# Designing a minibinder against a lasso peptide B2 protein

The target was the lasso peptide biosynthesis B2 protein from Rhodobacterales, possibly a single domain of it. The binder was a 93-residue helical miniprotein. All structures and binding outcomes here were computed, and none was measured experimentally.

Target sequence: MRALTLLKQPARRRRLVAEALRELLRAWWTVRFKPFRSYAGDLGHAHAGAHSTTDLHGDLELLRDVKWAIGAVNRTFFGRFTCLMQGMAGKAMLNRRGVENTLILGAKMNRAGEGSDAEGMAAHAWLNVGPVVLLGGEAMAGYVPVTSYHSARPVEV

Starting binder: MEELRKLFKEYAKELLKMFLEGLKESGLSPEEVKELEKEAKKELREVEEEYFEKGGPTEEAYKEFKREALVRIVRLMEKYMSDSSYFKRRFLN

Here is the predicted structure of the unmutated complex.
């Protein structure tokens, strides 16, 4: 992202870019240097397979801006943040705002001759807010949900 | 029927091969590897019994078998190999 483009954005988007940068760097460090067991519990309540909700809770403009901010930072870093890192960053940003969300880890089995360079298991992560796939939807086709990490909406009572 | 049974077994064999490759990189003792291999085979037998025996050998049963077998094996990998270089390279990257 060029500096002139960022300066022309609304103040909310500029603040979200700064937050997205911080959360992506934290996620990168976490994934790179911490064992999965040490941070898996922070991803939310774990469910086998997919965990879906039907209600969209949250401002659609906020969701769009979060997706945009994470994308903008990732492009600035030449795509260095993986789908898992982006999902973790998005989840952290949404949790801070009390927005219910689900991070899904999926897998597929690549077979010889299916066009993949690597035979074997592949993985992908995506982040849902209710019925909307906020992050990672472009590449989720063919993946079977294995584990979901759900962050519930805070209960007022 | 025999052709679909062969497809079930071949897919299970592919999953087990992948699981064993992950075990080689996990740093587990030979005893632990042997026990986990046995557990993976048990899981795959249970899925085959559920979808082949109960549902019969149909194309729909085969698709469900592939999905459930994959989930079972990946969850074992997550449980026992989540900190291995293999798992981090394949699933946490």

The site centred on target strands carrying A107, M109, M121, A123 and V144 through Y149, flanked by F36, R37 and the loop residue R111. The binder met it with helices 1, 3 and 4 and adjoining loops. Each variant was made from the incumbent, the best design so far, and compared with it. Substitutions always refer to the binder.

## R to Y at position 75, K to D at 88, F to Y at 91

R75, in helix 3, lay against target A48 and hydrogen-bonded to T147 and the V146 backbone. In helix 4, K88 grazed target V31, R32 and K34, while F91 rested on M121 and A123. Predicted affinity fell far below the incumbent's. No reliable pose emerged, so lost arginine hydrogen bonds, reversed charge and an added hydroxyl all remained possible causes.

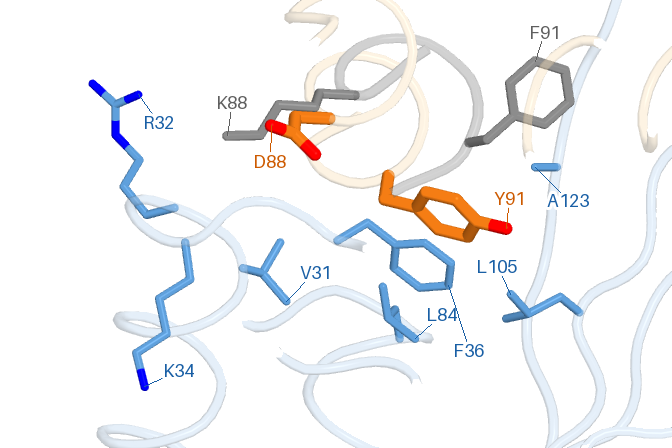
F to Y at 91 and K to D at 88, overlaid on the earlier pose near target K34, F36 and A123, with old side chains gray, new ones orange and target residues blue. Dashes in these pictures mark polar contacts in a single prediction; only those that persist from model to model count as bonds in the text.

## R to M at position 67, F to M at 91, N to R at 93

R67, in helix 3, leaned on target V144, F91 covered M121 and A123, and the terminal N93 brushed T82 and C83. The modelled effect on binding was strongly unfavorable. The binder could not be placed confidently, and no single substitution could be blamed.

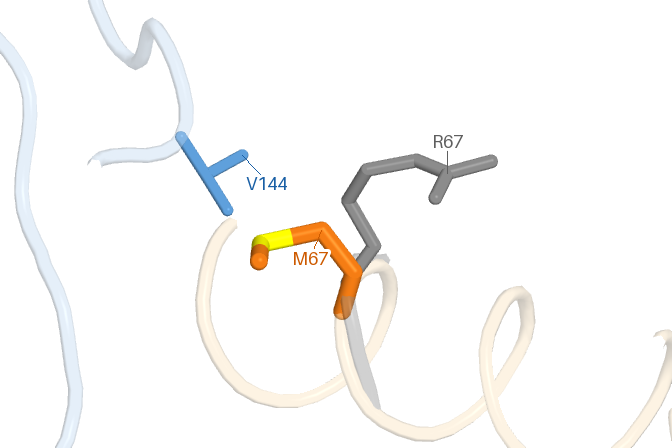
R to M at 67, overlaid on the earlier pose beside target V144.

## L to K at position 15, E to D at 78, F to Y at 91

L15, in helix 1, touched target M109. E78, in helix 3, lay on target F36 and hydrogen-bonded to T147 and Y149, while F91 met M121 and A123. This variant was expected to bind far less strongly and had no dependable pose. Lysine may suit a methionine surface poorly, and aspartate may fall short of both hydroxyls, but neither was tested alone.

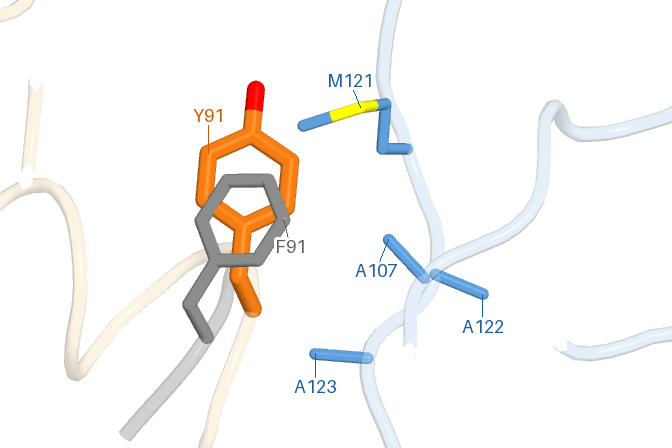
F to Y at 91 near target A107, M121 and A123.

## M to V at position 18, V to A at 71, S to P at 82

M18, in helix 1, contacted target M109 and M121. V71, in helix 3, skimmed V144 through V146, and the loop residue S82 sat on F36. Computed affinity improved, and this variant became the incumbent.

V18 and A71 kept their predecessors' partners, while P82 reached target R37 as well as F36. Binder M77 gained target M121, F91 gained A107, and N93 made a backbone hydrogen bond to T82. Binder R75 lost its bond to T147, and L92 left L84. Smaller side chains may have let the helices settle, or proline may have stiffened the loop; their contributions could not be separated.

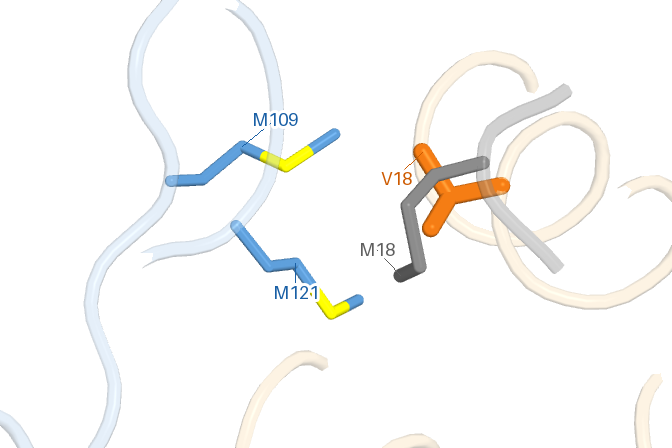
M to V at 18 beside target M109 and M121.

## E to Q at position 21

E21, in helix 1, had no persistent target contact. The predicted effect was neutral, and the incumbent stayed. Glutamine made no steady contact either, so this charge probably mattered little. Elsewhere, binder L70 gained target M109 and M77 lost M121.

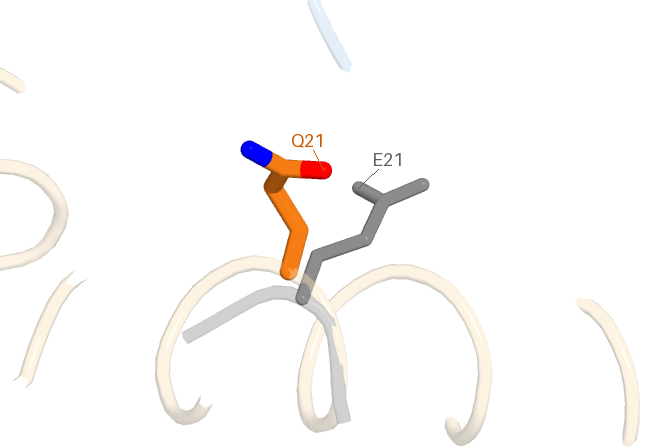
E to Q at 21, with no target residue close enough to draw.

## G to M at position 55, R to K at 67, Y to F at 86

G55, in helix 2, lay off the interface, R67 contacted target V144, and Y86, in helix 4, grazed M121. The variant was modelled to bind much more weakly.

M55 stayed off the target and K67 kept V144, but the pose shifted. F86 settled onto target A107, M121 and A123, with binder F87 also reaching L105 and A123. Meanwhile binder V18 lost M109, M77 lost M121 and E78 lost its packing on F36. Removing the hydroxyl may have drawn the ring onto that nonpolar patch at the expense of other contacts.

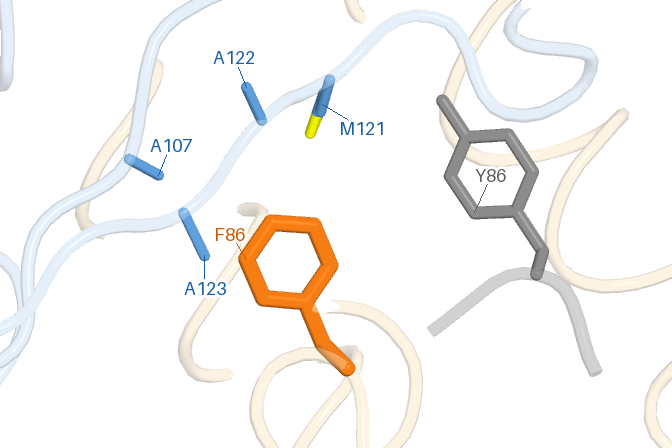
Y to F at 86 near target A107, M121 and A123, with the old binder overlaid on the new pose.

## L to I at position 70, E to A at 78, L to F at 92

L70, in helix 3, nestled among target A107, K108, M121 and V144. E78 bonded to T147 and Y149, and L92, in the tail, touched F36. Predicted affinity dropped sharply, leaving no credible pose. Alanine could not supply glutamate's hydrogen bonds, though either reshaped hydrophobic side chain might also have fitted badly.

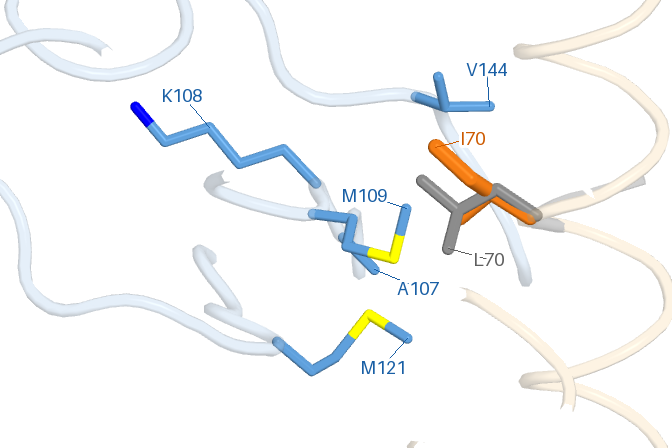
L to I at 70 among target A107, K108, M109, M121 and V144.

## E to Y at position 14, Y to F at 80, Y to A at 86

E14, in helix 1, formed a salt bridge with target R111. Y80, in helix 3, made a backbone hydrogen bond to R37, and Y86 brushed M121. The computed effect on binding was highly unfavorable, and the pose was unresolved. Losing the salt bridge was one plausible cause, and removing the ring at 86 another.

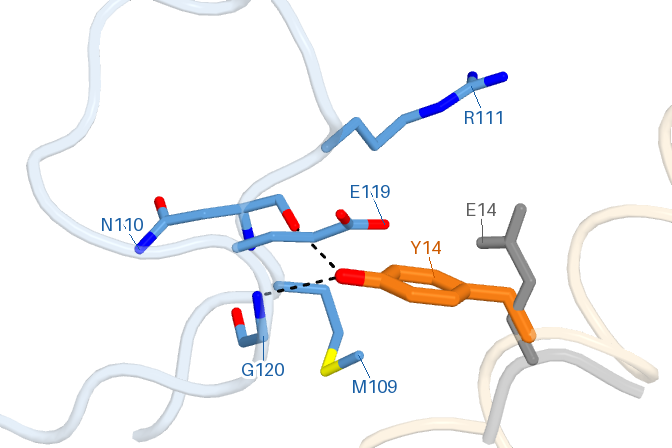
E to Y at 14 near target M109, R111 and E119.

## F to L at position 91

F91 covered target A107, M121 and A123. With leucine there, the binder was expected to hold far less tightly.

L91 kept target A123 but moved toward L84 and H124, making a backbone hydrogen bond to T82. The pose shifted: binder Y86 moved onto A107 and M121, V74 and M77 lost M121, and E78 no longer lay on F36. This lone substitution suggested that hydrophobicity was insufficient, and that the flat phenyl ring helped hold the binder in register.

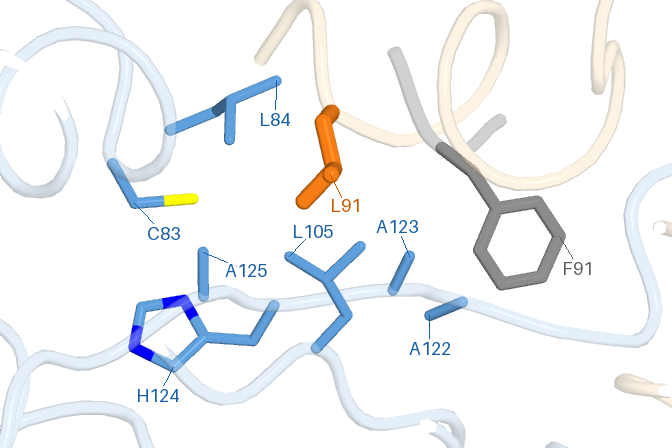
F to L at 91 near target L84, A123 and H124.

## R to M at position 67, M to E at 81, F to V at 91

R67 rested on target V144, the loop residue M81 skimmed R37, and F91 occupied the patch around A123. Modelled affinity declined steeply, with no trustworthy pose. Given the leucine result, the still smaller valine was a likely contributor, although it was not isolated.

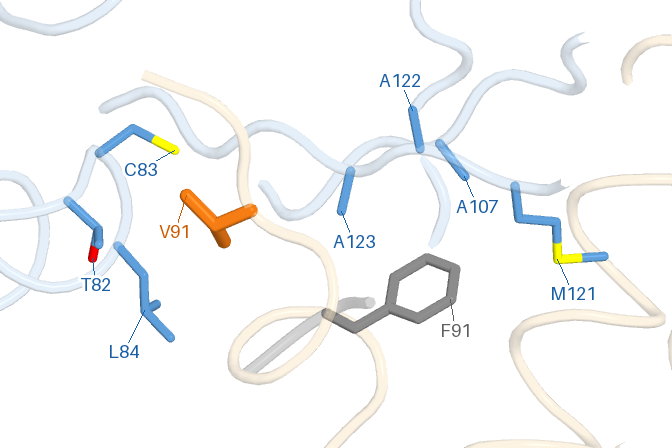
F to V at 91, overlaid on the earlier pose near target A107, M121 and A123.

## G to A at position 22

G22, in helix 1, made no lasting target contact. The predicted effect on binding was favorable, and this variant became the incumbent. Alanine made no steady contact either, so the interface did not explain the gain. It favors helix more than glycine does and may have steadied the helix presenting E14, L15 and V18.

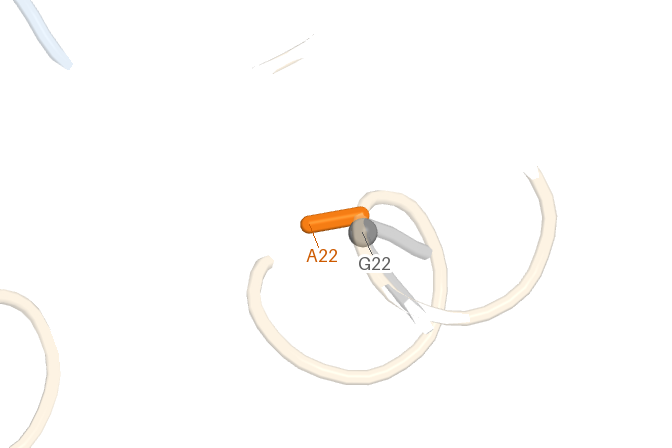
G to A at 22, with no target residue close enough to draw.

## R to K at position 67

R67 still lay against target V144. The variant was expected to bind about as strongly, and the incumbent was retained. Lysine kept the contact, presumably through its similar aliphatic stem. That pointed to position 55 or 86 as the source of the earlier loss involving K67.

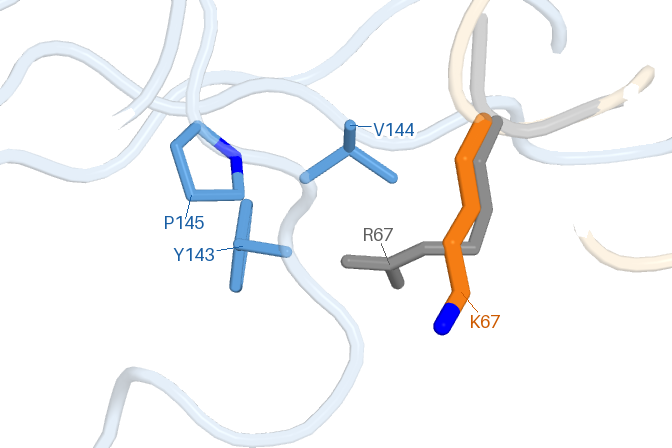
R to K at 67 beside target Y143, V144 and P145.

## Y to S at position 11, E to A at 14, Y to W at 86

Y11, in helix 1, grazed target M109, and Y86 grazed M121. E14 lay on M109 and paired with R111, close to the like-charged E119. Computed affinity fell far short of the incumbent's, and no convincing pose was found. The salt bridge was again removed, but the smaller serine or bulkier tryptophan could also have contributed.

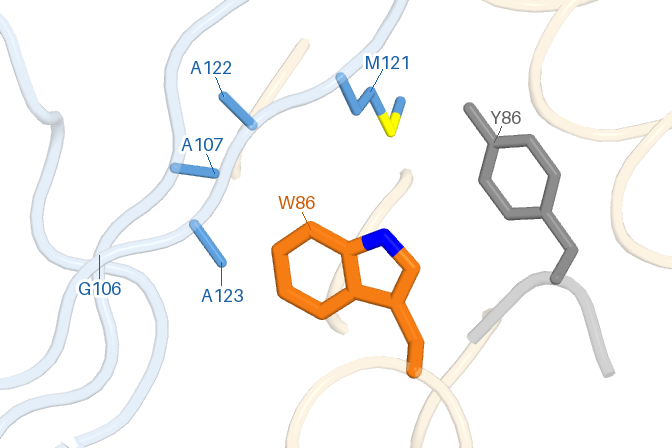
Y to W at 86, overlaid on the earlier pose near target A107, M121 and A123.

## E to S at position 14, K to Q at 79, N to D at 93

E14 paired with target R111. K79, in helix 3, and N93 made backbone hydrogen bonds to target R37 and T82, respectively. The modelled effect on binding was markedly unfavorable.

S14 traded the salt bridge for a hydrogen bond to target E119, Q79 only brushed R37, and D93 disengaged. Binder Y80 also lost its bond to R37, and F91 slid from A107 and M121 toward L84. Several peripheral attachments apparently loosened together.

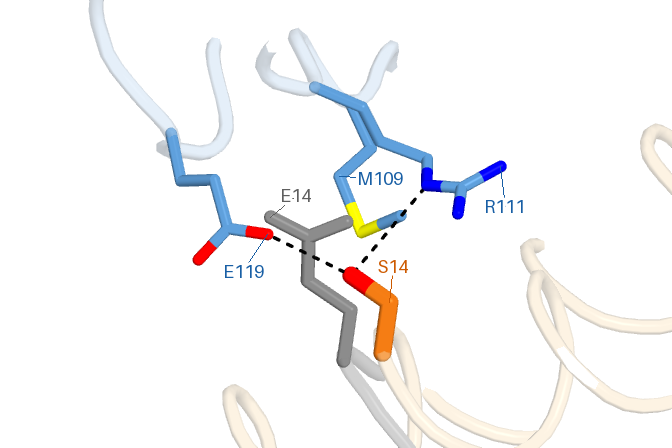
E to S at 14 near target M109, R111 and E119.

## E to D at position 53

E53, in helix 2, had no stable target contact. The variant was predicted to bind about equally well, so the incumbent stood. Aspartate kept the charge and also stayed off the target, which probably explained the tolerance.

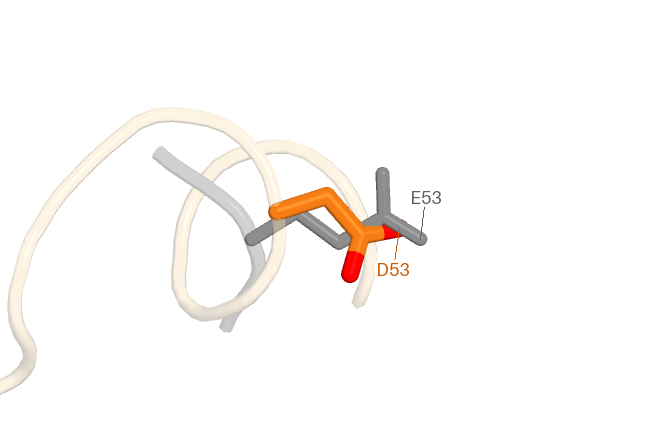
E to D at 53, with no target residue close enough to draw.

## Y to W at position 62, R to Y at 75, M to E at 77

All three lay in helix 3. Y62 was off the interface, R75 touched target A48 and bonded to the V146 backbone, and M77 rested on M121. Computed affinity declined greatly, without a reliable pose. A carboxylate against methionine and the loss of arginine's hydrogen bond were both plausible penalties.

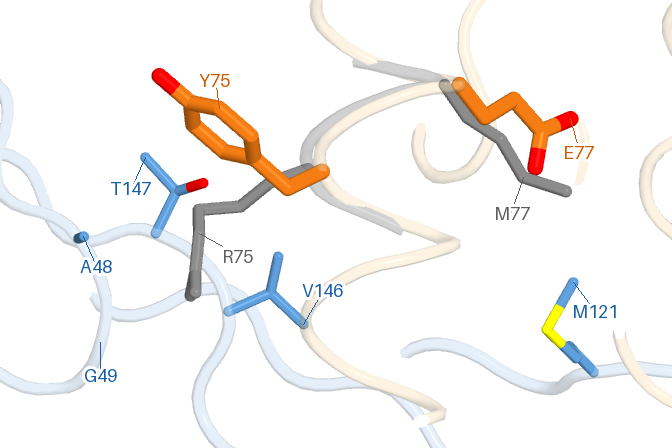
R to Y at 75 and M to E at 77 near target A48, M121, V146 and T147.

## The final design and what the target favors

The best design carried M to V at position 18, G to A at 22, V to A at 71 and S to P at 82. It was predicted to bind far better than the starting binder, with a confidently modelled interface.

Final binder: MEELRKLFKEYAKELLKVFLEALKESGLSPEEVKELEKEAKKELREVEEEYFEKGGPTEEAYKEFKREALARIVRLMEKYMPDSSYFKRRFLN

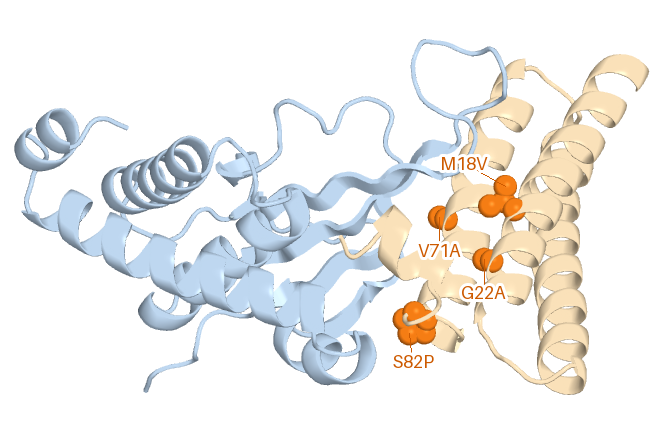
The final complex, with the target pale blue, the binder pale orange and side chains differing from the start as orange spheres.

The predictions favored a nonpolar centre, with binder L15, V18, L70, V74 and M77 covering target M109, M121 and the neighboring strand surface. Phenylalanine at 91, over target A107, M121 and A123, had the clearest support, since leucine alone was very costly. Position 67 accepted either arginine or lysine against V144.

Around that centre, the models favored keeping binder E14 paired with target R111, R75 bonded to the V146 backbone, and E78 reaching T147 and Y149. Binder residues 79 to 83, including the proline, held the edge at target F36 and R37. Alanine was preferred to glycine at 22, perhaps for helix stability.

The predictions argued against replacing F91 and, less directly, against altering Y86, removing those polar partners or putting charge on the methionine surface. Those latter cautions came only from combined substitutions. New contacts were also no guarantee of progress, because both variants with a shifted pose gained some and still had much weaker predicted binding.